User: The target is a bacterial deaminase.

Target sequence: MRKLKLQMNITIDGFVGRKNGELDWMLTETDEKQIQYLKSITKNTDTILLGRNMAETAIPHWQEIAESGVENSETEFAKFFTETQKIIFSKTLKNSDAKNATIENGALNEAIRKLKTKSGSDMIVYGGARFVSSLLAENLIDELNLFVHPVSLGKGLSIFNAESKLKLTKSEFYNNGIVLHQYELK

Starting minibinder: SEKEKTLKRLRRILKILKKMRLEELIEEAKAAIKEVEDSDDDEEIEEIIAKMLKLFMENVPFAAILQF

Backbone model:
Amino acid sequence: MRKLKLQMNITIDGFVGRKNGELDWMLTETDEKQIQYLKSITKNTDTILLGRNMAETAIPHWQEIAESGVENSETEFAKFFTETQKIIFSKTLKNSDAKNATIENGALNEAIRKLKTKSGSDMIVYGGARFVSSLLAENLIDELNLFVHPVSLGKGLSIFNAESKLKLTKSEFYNNGIVLHQYELK
Amino acid sequence: SEKEKTLKRLRRILKILKKMRLEELIEEAKAAIKEVEDSDDDEEIEEIIAKMLKLFMENVPFAAILQF
């Protein structure tokens, strides 16, 4: 069956943002192995799942970069994001002008379980916190790909709302101090 | 309109800069919005957005936009 993969950046104490969603804690230094890992998880991916707020920001942003004419790793990701089918989950949004995007108005659980039974490759979600928290609460995410930053916030936004046991499947550290934790869920 | 499209782009940039708490760039984005609002010169408007996009890309990690 098709997997739903999460990729997110998280602090060592488990937060994906400050209480108001600020992301200024995130390291800006990149590492080539980290970039290669990000590319690797998109190779077998044909669908991106988005909440409305992220769709309104991320889709036009990445489309502008994909059309910029500059060739780098950021542009390469922008082309992937723009060209890949996107499903925007929203009960209030009726239409979208976004390239390669459709709107899903139905119940989250039923819609995603139906997607998993269709033929295709894997699906990915990147954020935001509320959308991802809803996916985790419904046990819809199959694989976590967490970049753990060497930062502690003490409090903030969490995506985890329930007790869960995970199986570590891959770990990798980078020269910028970030550690990849890849987990399987059941 | 092209002006309205540019304002929408600048407001999106401003929202992200606020999430990154980049205070100096937040003020630059607010100024850029006002300059575009006050201009009828398409070449001037294009220069404003190009400058702002360059600053944005130099200072905001792309992963932050995905995690928003």
């Amino acid at each position: 069956m098709r997997k739903l993969k999460l990729q997110m950046n998280i602090t060592i104490d488990g937060f994906v943002g400050r209480k108001n969603g600020e992301l200024d804690w995130m390291l800006t230094e990149t590492d080539e192995k980290q970039i290669q890992y990000l590319k690797s998880i998109t190779k077998n991916t044909d669908t991106i799942l988005l909440g409305r707020n992220m769709a309104e920001t991320a889709i036009p942003h990445w489309q502008e970069i994909a059309e910029s004419g500059v060739e780098n790793s950021e542009t390469e990701f922008a082309k992937f994001f723009t060209e890949t089918q996107k499903i925007i989950f929203s009960k209030t949004l009726k239409n979208s002008d976004a390239k390669n995007a459709t709107i899903e108005n139905g119940a989250l659980n039923e819609a995603i379980r139906k997607l998993k039974t269709k033929s295709g490759s894997d699906m990915i979600v990147y954020g935001g916190a509320r959308f991802v928290s809803s996916l985790l609460a419904e046990n819809l995410i199959d694989e976590l790909n967490l970049f753990v930053h060497p930062v502690s916030l003490g409090k903030g936004l969490s995506i985890f709302n329930a007790e869960s046991k995970l199986k570590l499947t891959k770990s990798e550290f980078y020269n910028n101090g970030i550690v990849l934790h890849q987990y399987e869920l059941k | 309109s092209e002006k309205e499209k540019t304002l929408k782009r600048l407001r999106r940039i401003l929202k992200i800069l606020k999430k990154m708490r980049l205070e100096e760039l937040i003020e630059e984005a607010k100024a850029a919005i006002k300059e575009v609002e006050d201009s009828d010169d398409d070449e001037e408007i294009e220069e404003i957005i190009a400058k702002m996009l360059k600053l944005f890309m130099e200072n905001v990690p792309f992963a932050a936009i995905l995690q928003f």

All structures and mutation effects here are inferred from computational predictions, not measured.

What happens when the binder takes R12S, M20Y and M57N together?

Advisor: The modelled interface deteriorates sharply. In the starting binder, R12 lies against target T57 and P60 and forms a salt bridge with target E64, while M20 touches target L23 and M57 touches target I65. The mutant cannot be placed reliably, so its contacts are unknown. Losing the salt bridge may contribute, but no mutation is isolated. The starting sequence remains the reference, the design on which new mutations are made.

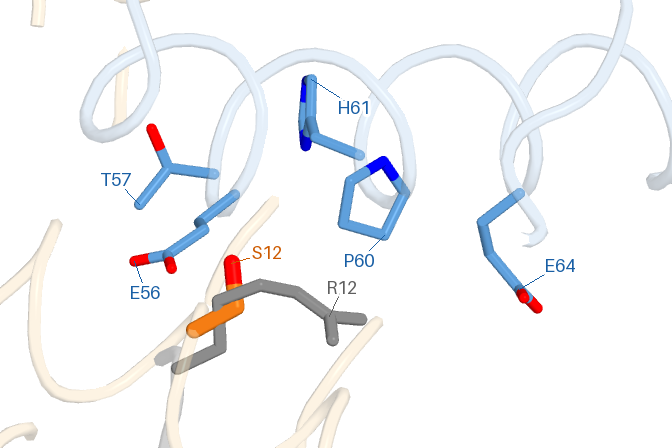
R12S near target T57, P60 and E64, with the old side chain in gray, the new one in orange and target residues in blue. Throughout, dashed lines are the polar contacts of just the one model drawn; the discussion ignores those that don't recur across predictions.

User: What about F68M?

Advisor: This design is predicted to bind more tightly, and it becomes the reference. The binder's last residue changes partners: phenylalanine rests on target T57, whereas methionine meets target L23. A flexible, nonpolar chain may fit against that leucine more readily than a rigid ring.

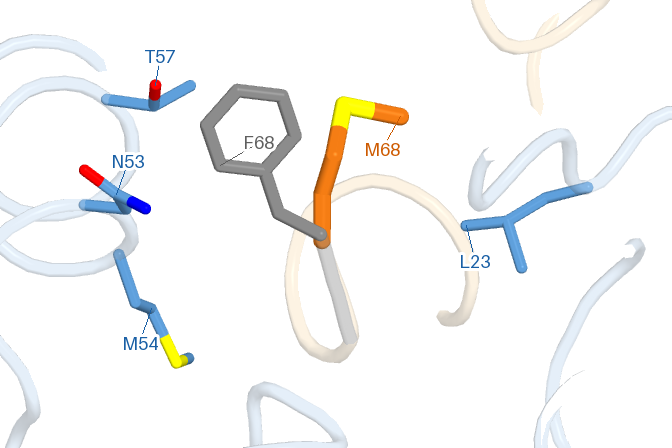
F68M with target L23, M54 and T57.

User: How do K19M, I49F and I65V fare?

Advisor: Predicted binding is about the same, so the reference stays. M19 keeps the backbone hydrogen bond to target L23 and trades a hydrogen bond to target N20 for packing against G21 and E22. F49 newly reaches target E64, and V65 touches target H61 and W62 as isoleucine does. Elsewhere, binder K15 gains a hydrogen bond to target T57, while binder A64 and M68 lose some packing. Gains and losses may cancel.

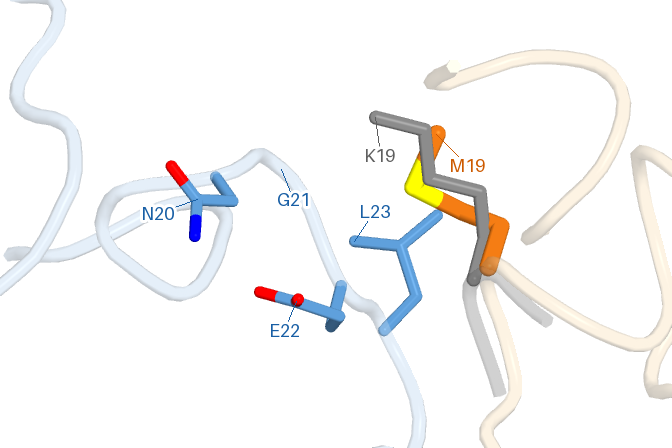
K19M beside target N20, G21, E22 and L23.

User: And E2F?

Advisor: The modelled interface is essentially unchanged, and the mutation is not kept. At the start of the binder's first helix, neither side chain makes lasting contact with the target.

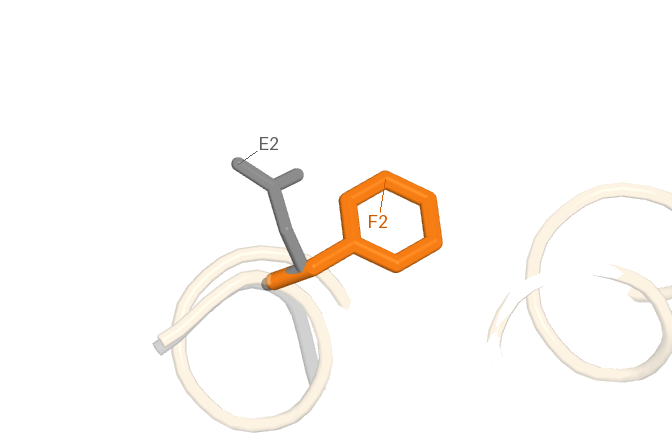
E2F, with no target residue near enough to show.

User: What does A63T do?

Advisor: It has little effect on predicted binding and is left behind. In the fourth helix, A63 only grazes target N9 and M26. Threonine hydrogen-bonds to target N9 and touches L38, while binder F62 gains target I35 and binder A64 loses target L23. An added hydrogen bond need not be a net gain.

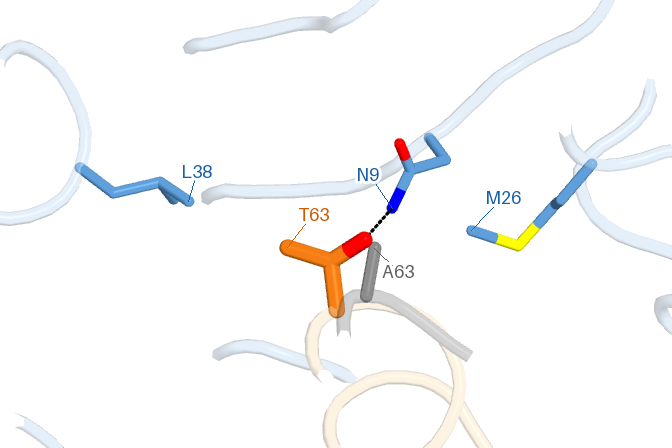
A63T among target N9, M26 and L38.

User: What about A50M?

Advisor: Predicted binding holds steady, as does the reference. Neither alanine nor the longer methionine engages the target consistently from this third-helix position.

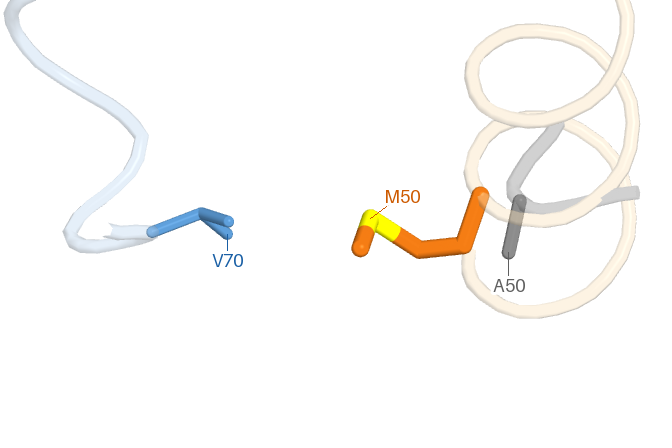
A50M with target V70.

User: Suppose the design carries N59E, F62R and I65Y.

Advisor: That combination is predicted to impair binding severely and is dropped. Binder F62 sits among target L38, W62, E74 and F77. Arginine forms a salt bridge with E74 but loses L38, and its charge may suit these largely nonpolar surroundings poorly. Y65 adds a hydrogen bond to target H61, and position 59 only skims target T28 either way. Binder I16 and A64 also lose their packing, though M57 and A63 gain some. The blame cannot be assigned to one mutation.

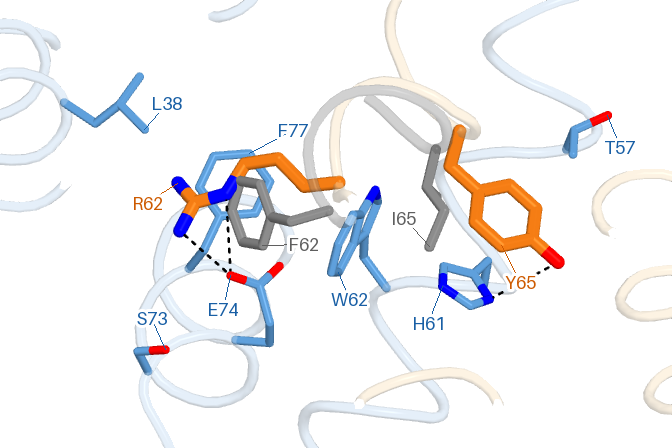
F62R and I65Y with target L38, H61, W62, E74 and F77.

User: How does I16H compare?

Advisor: It leaves predicted binding roughly level and is not adopted. Histidine largely gives up isoleucine's contact with target T57. Binder M20 gains target D24, and binder L66 loses target F81. Close packing between position 16 and target T57 appears dispensable.

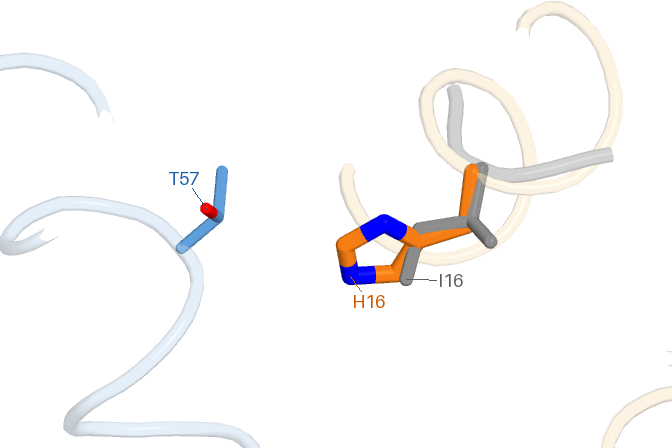
I16H beside target T57.

User: What follows from R12K, N59Q and A64S?

Advisor: Much weaker binding is predicted, so the reference stands. There, R12 pairs with target E64 and touches P60, A64 nestles against target L23 and M26, and N59 hardly reaches target T28. The mutant has no dependable binding arrangement to inspect. Lysine may fail to reproduce arginine's geometry, or serine may be too polar for its neighbours, but both ideas are conjecture.

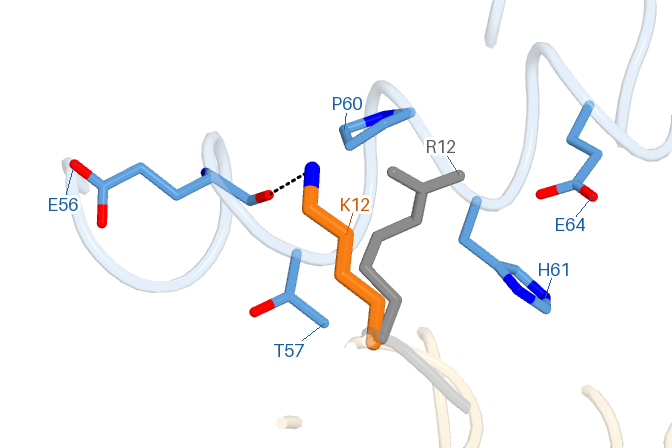
R12K near target T57, P60 and E64.

User: And I13K, K15W and K19M?

Advisor: The modelled interface improves, making this design the reference. All three lie in the first helix. Where I13 has no lasting contact, K13 forms a salt bridge with target E64. W15 lies against target T57, which K15 only brushes. M19 swaps the hydrogen bond to target N20 for packing against G21, retaining the backbone bond to target L23. Binder L53, M57 and Q67 also gain contacts with target E64, V70 and L23, respectively. Charge pairing and broader packing plausibly help, though the credit belongs to the set.

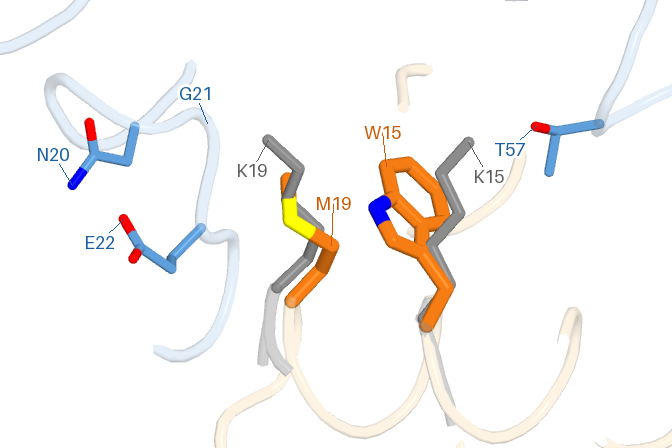
K19M and K15W with target N20, G21, E22 and T57.

User: What about F62M with A63S?

Advisor: No appreciable change in binding is predicted, and neither is kept. M62 loses target L38 but retains W62, E74 and F77, suggesting that another sizeable nonpolar residue can serve here. S63, like alanine, scarcely meets target N9 and M26.

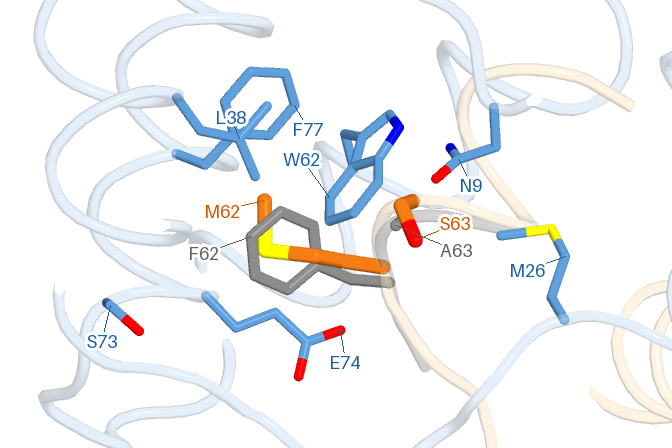
F62M and A63S with target N9, M26, L38, W62 and F77.

User: How do R21D, M57L and F62V turn out?

Advisor: This design is predicted to bind far more weakly and is discarded. In the loop after the first helix, R21D replaces a salt bridge to target D24 with two neighbouring negative charges. L57 keeps target I65 but loses V70, and V62 no longer reaches target L38. Binder W15, L53 and A64 lose contacts too. Repulsion and reduced packing could both contribute.

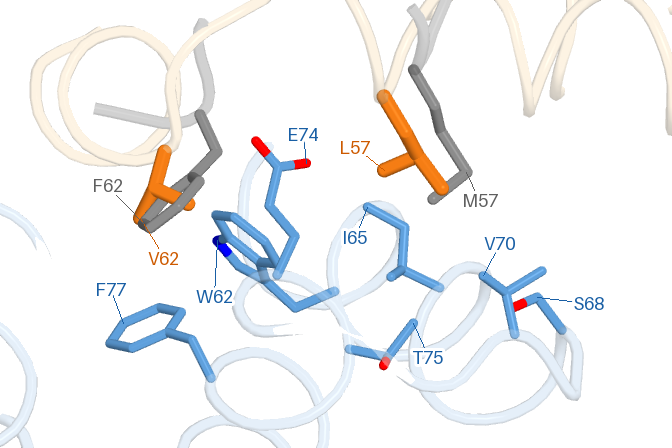
F62V and M57L with target W62, I65, V70, E74 and F77.

User: What happens with R11E and I65V?

Advisor: The pair is predicted to improve binding, and both enter the reference. The contacts do not explain why: position 11 has no stable target partner before or after, and V65 meets target H61 and W62 just as isoleucine does. I65V also appears in an earlier neutral combination, so valine cannot be credited alone.

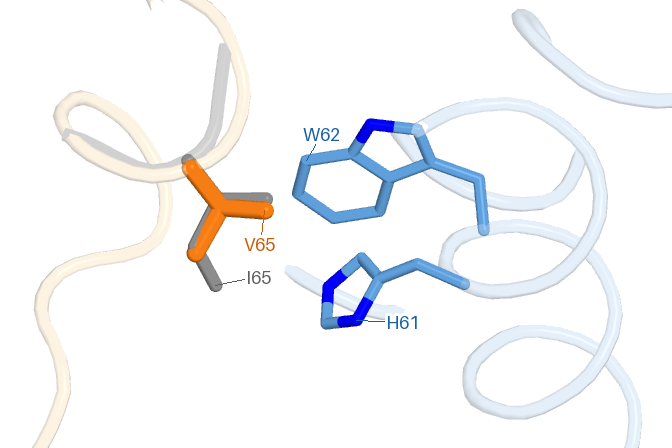
I65V against target H61 and W62.

User: And D41S?

Advisor: The modelled interface is neither better nor worse, so D41 stays. This binder loop position has no persistent target contact with either residue.

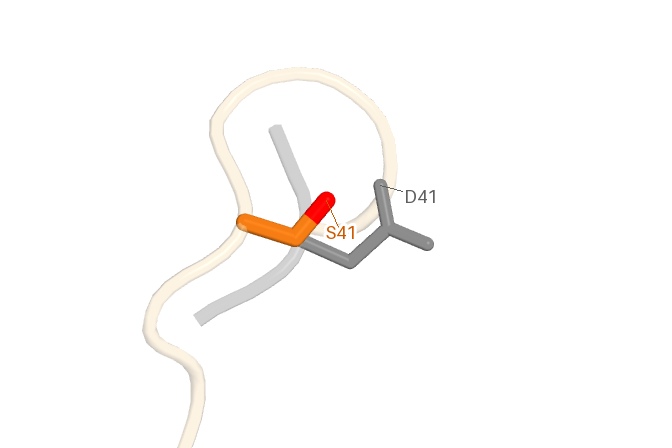
D41S, with no target residue within drawing distance.

User: What does D38G do?

Advisor: Predicted binding hardly moves, and the reference is retained. Neither aspartate nor glycine engages the target from this spot in the second helix.

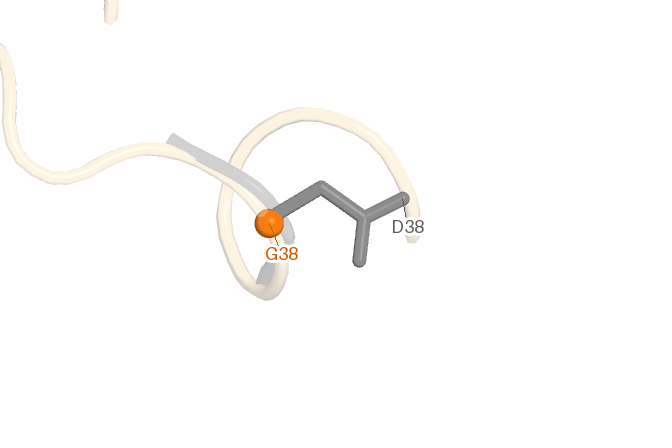
D38G, with no target residue close by.

User: How about R9Q, R12K and F62W?

Advisor: The modelled interface deteriorates greatly, and none is carried forward. Binder R9 and R12 both form salt bridges with target E64, and both bridges disappear: Q9 only grazes it, while K12 hydrogen-bonds to the backbone of target E56. W62 keeps phenylalanine's partners, target L38, W62, E74 and F77. The lost charge pairing is a plausible cause, though the larger ring may also carry a cost.

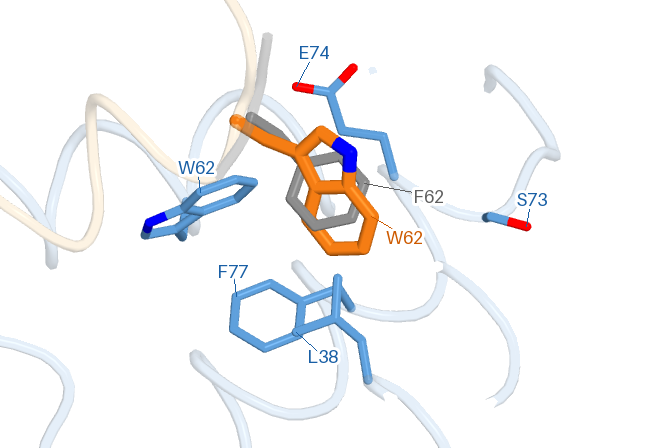
F62W among target L38, W62, E74 and F77.

User: What about R21V and Q67F?

Advisor: They are predicted to impair binding, so the reference holds. Binder Q67 hydrogen-bonds to the target N9 side chain and the backbones of N9 and V16, and touches target M8 and L23. Phenylalanine's ring cannot make those bonds and merely brushes L23. V21 touches target E22 and D24 without arginine's salt bridges to them. Either loss of polar contacts could matter.

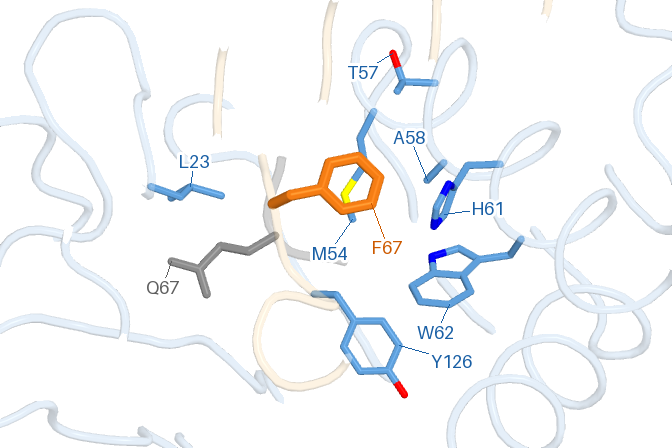
Q67F with target L23, M54, H61, W62 and Y126.

User: And M20F, A63S and A64V?

Advisor: Weaker binding is predicted, and these are not kept. F20 preserves the contact with target L23, and S63 remains marginal near target N9. V64 keeps target M26 but loses L23, while binder R9 and L66 lose packing against target E64 and Y126, respectively. Branched valine may nudge the fourth helix out of place, but its effect is not separated from the others.

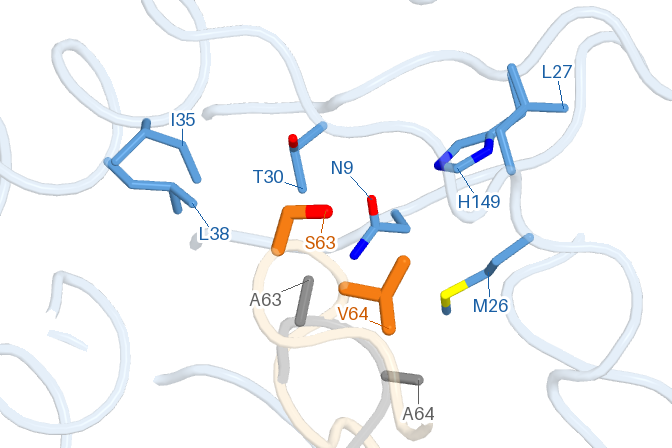
A64V and A63S with target N9, M26 and L38.

User: Which design is best overall, and what does this target want from a binder?

Advisor: The best carries R11E, I13K, K15W, K19M, I65V and F68M. Its interface is modelled with confidence, and it is predicted to bind far more tightly than the starting design.

Final sequence: SEKEKTLKRLERKLWILKMMRLEELIEEAKAAIKEVEDSDDDEEIEEIIAKMLKLFMENVPFAAVLQM

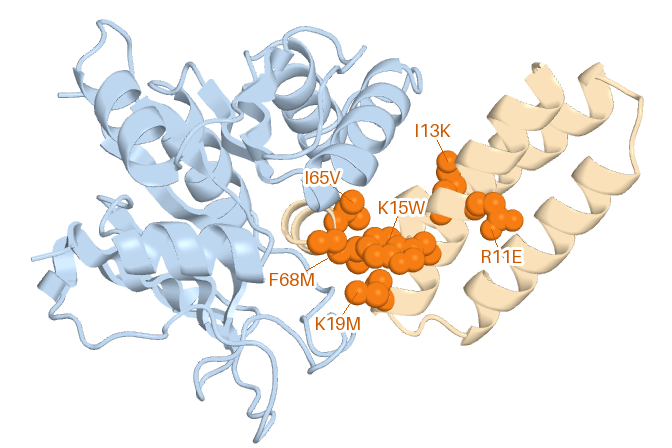
The final complex, with the target in pale blue, the binder in pale orange and side chains that differ from the start as orange spheres.

The predictions favor an interface carried mainly by the binder's first and fourth helices. On the first, positive residues R9, R12 and K13 surround target E64, W15 covers target T57, and the backbone at position 19 bonds to target L23. Just beyond, R21 pairs with acidic target E22 and D24. The third helix adds nonpolar packing through L53, F56 and M57.

On the fourth helix, they favor phenylalanine or methionine at 62, a small alanine at 64, and nonpolar V65 and L66 against target W62. Q67 supplies an amide for hydrogen bonds to target N9 and V16. The terminal M68, against target L23, is the only gain traced to a single mutation.

Designs fare worse in the predictions when they replace R12, even with lysine, replace R21 or Q67, enlarge A64, or put arginine, valine or tryptophan at 62. Each of these warnings comes from combined mutations, so individual blame is uncertain. The substitutions at binder positions 2, 38, 41 and 50, which lack steady target contacts, offer no predicted benefit.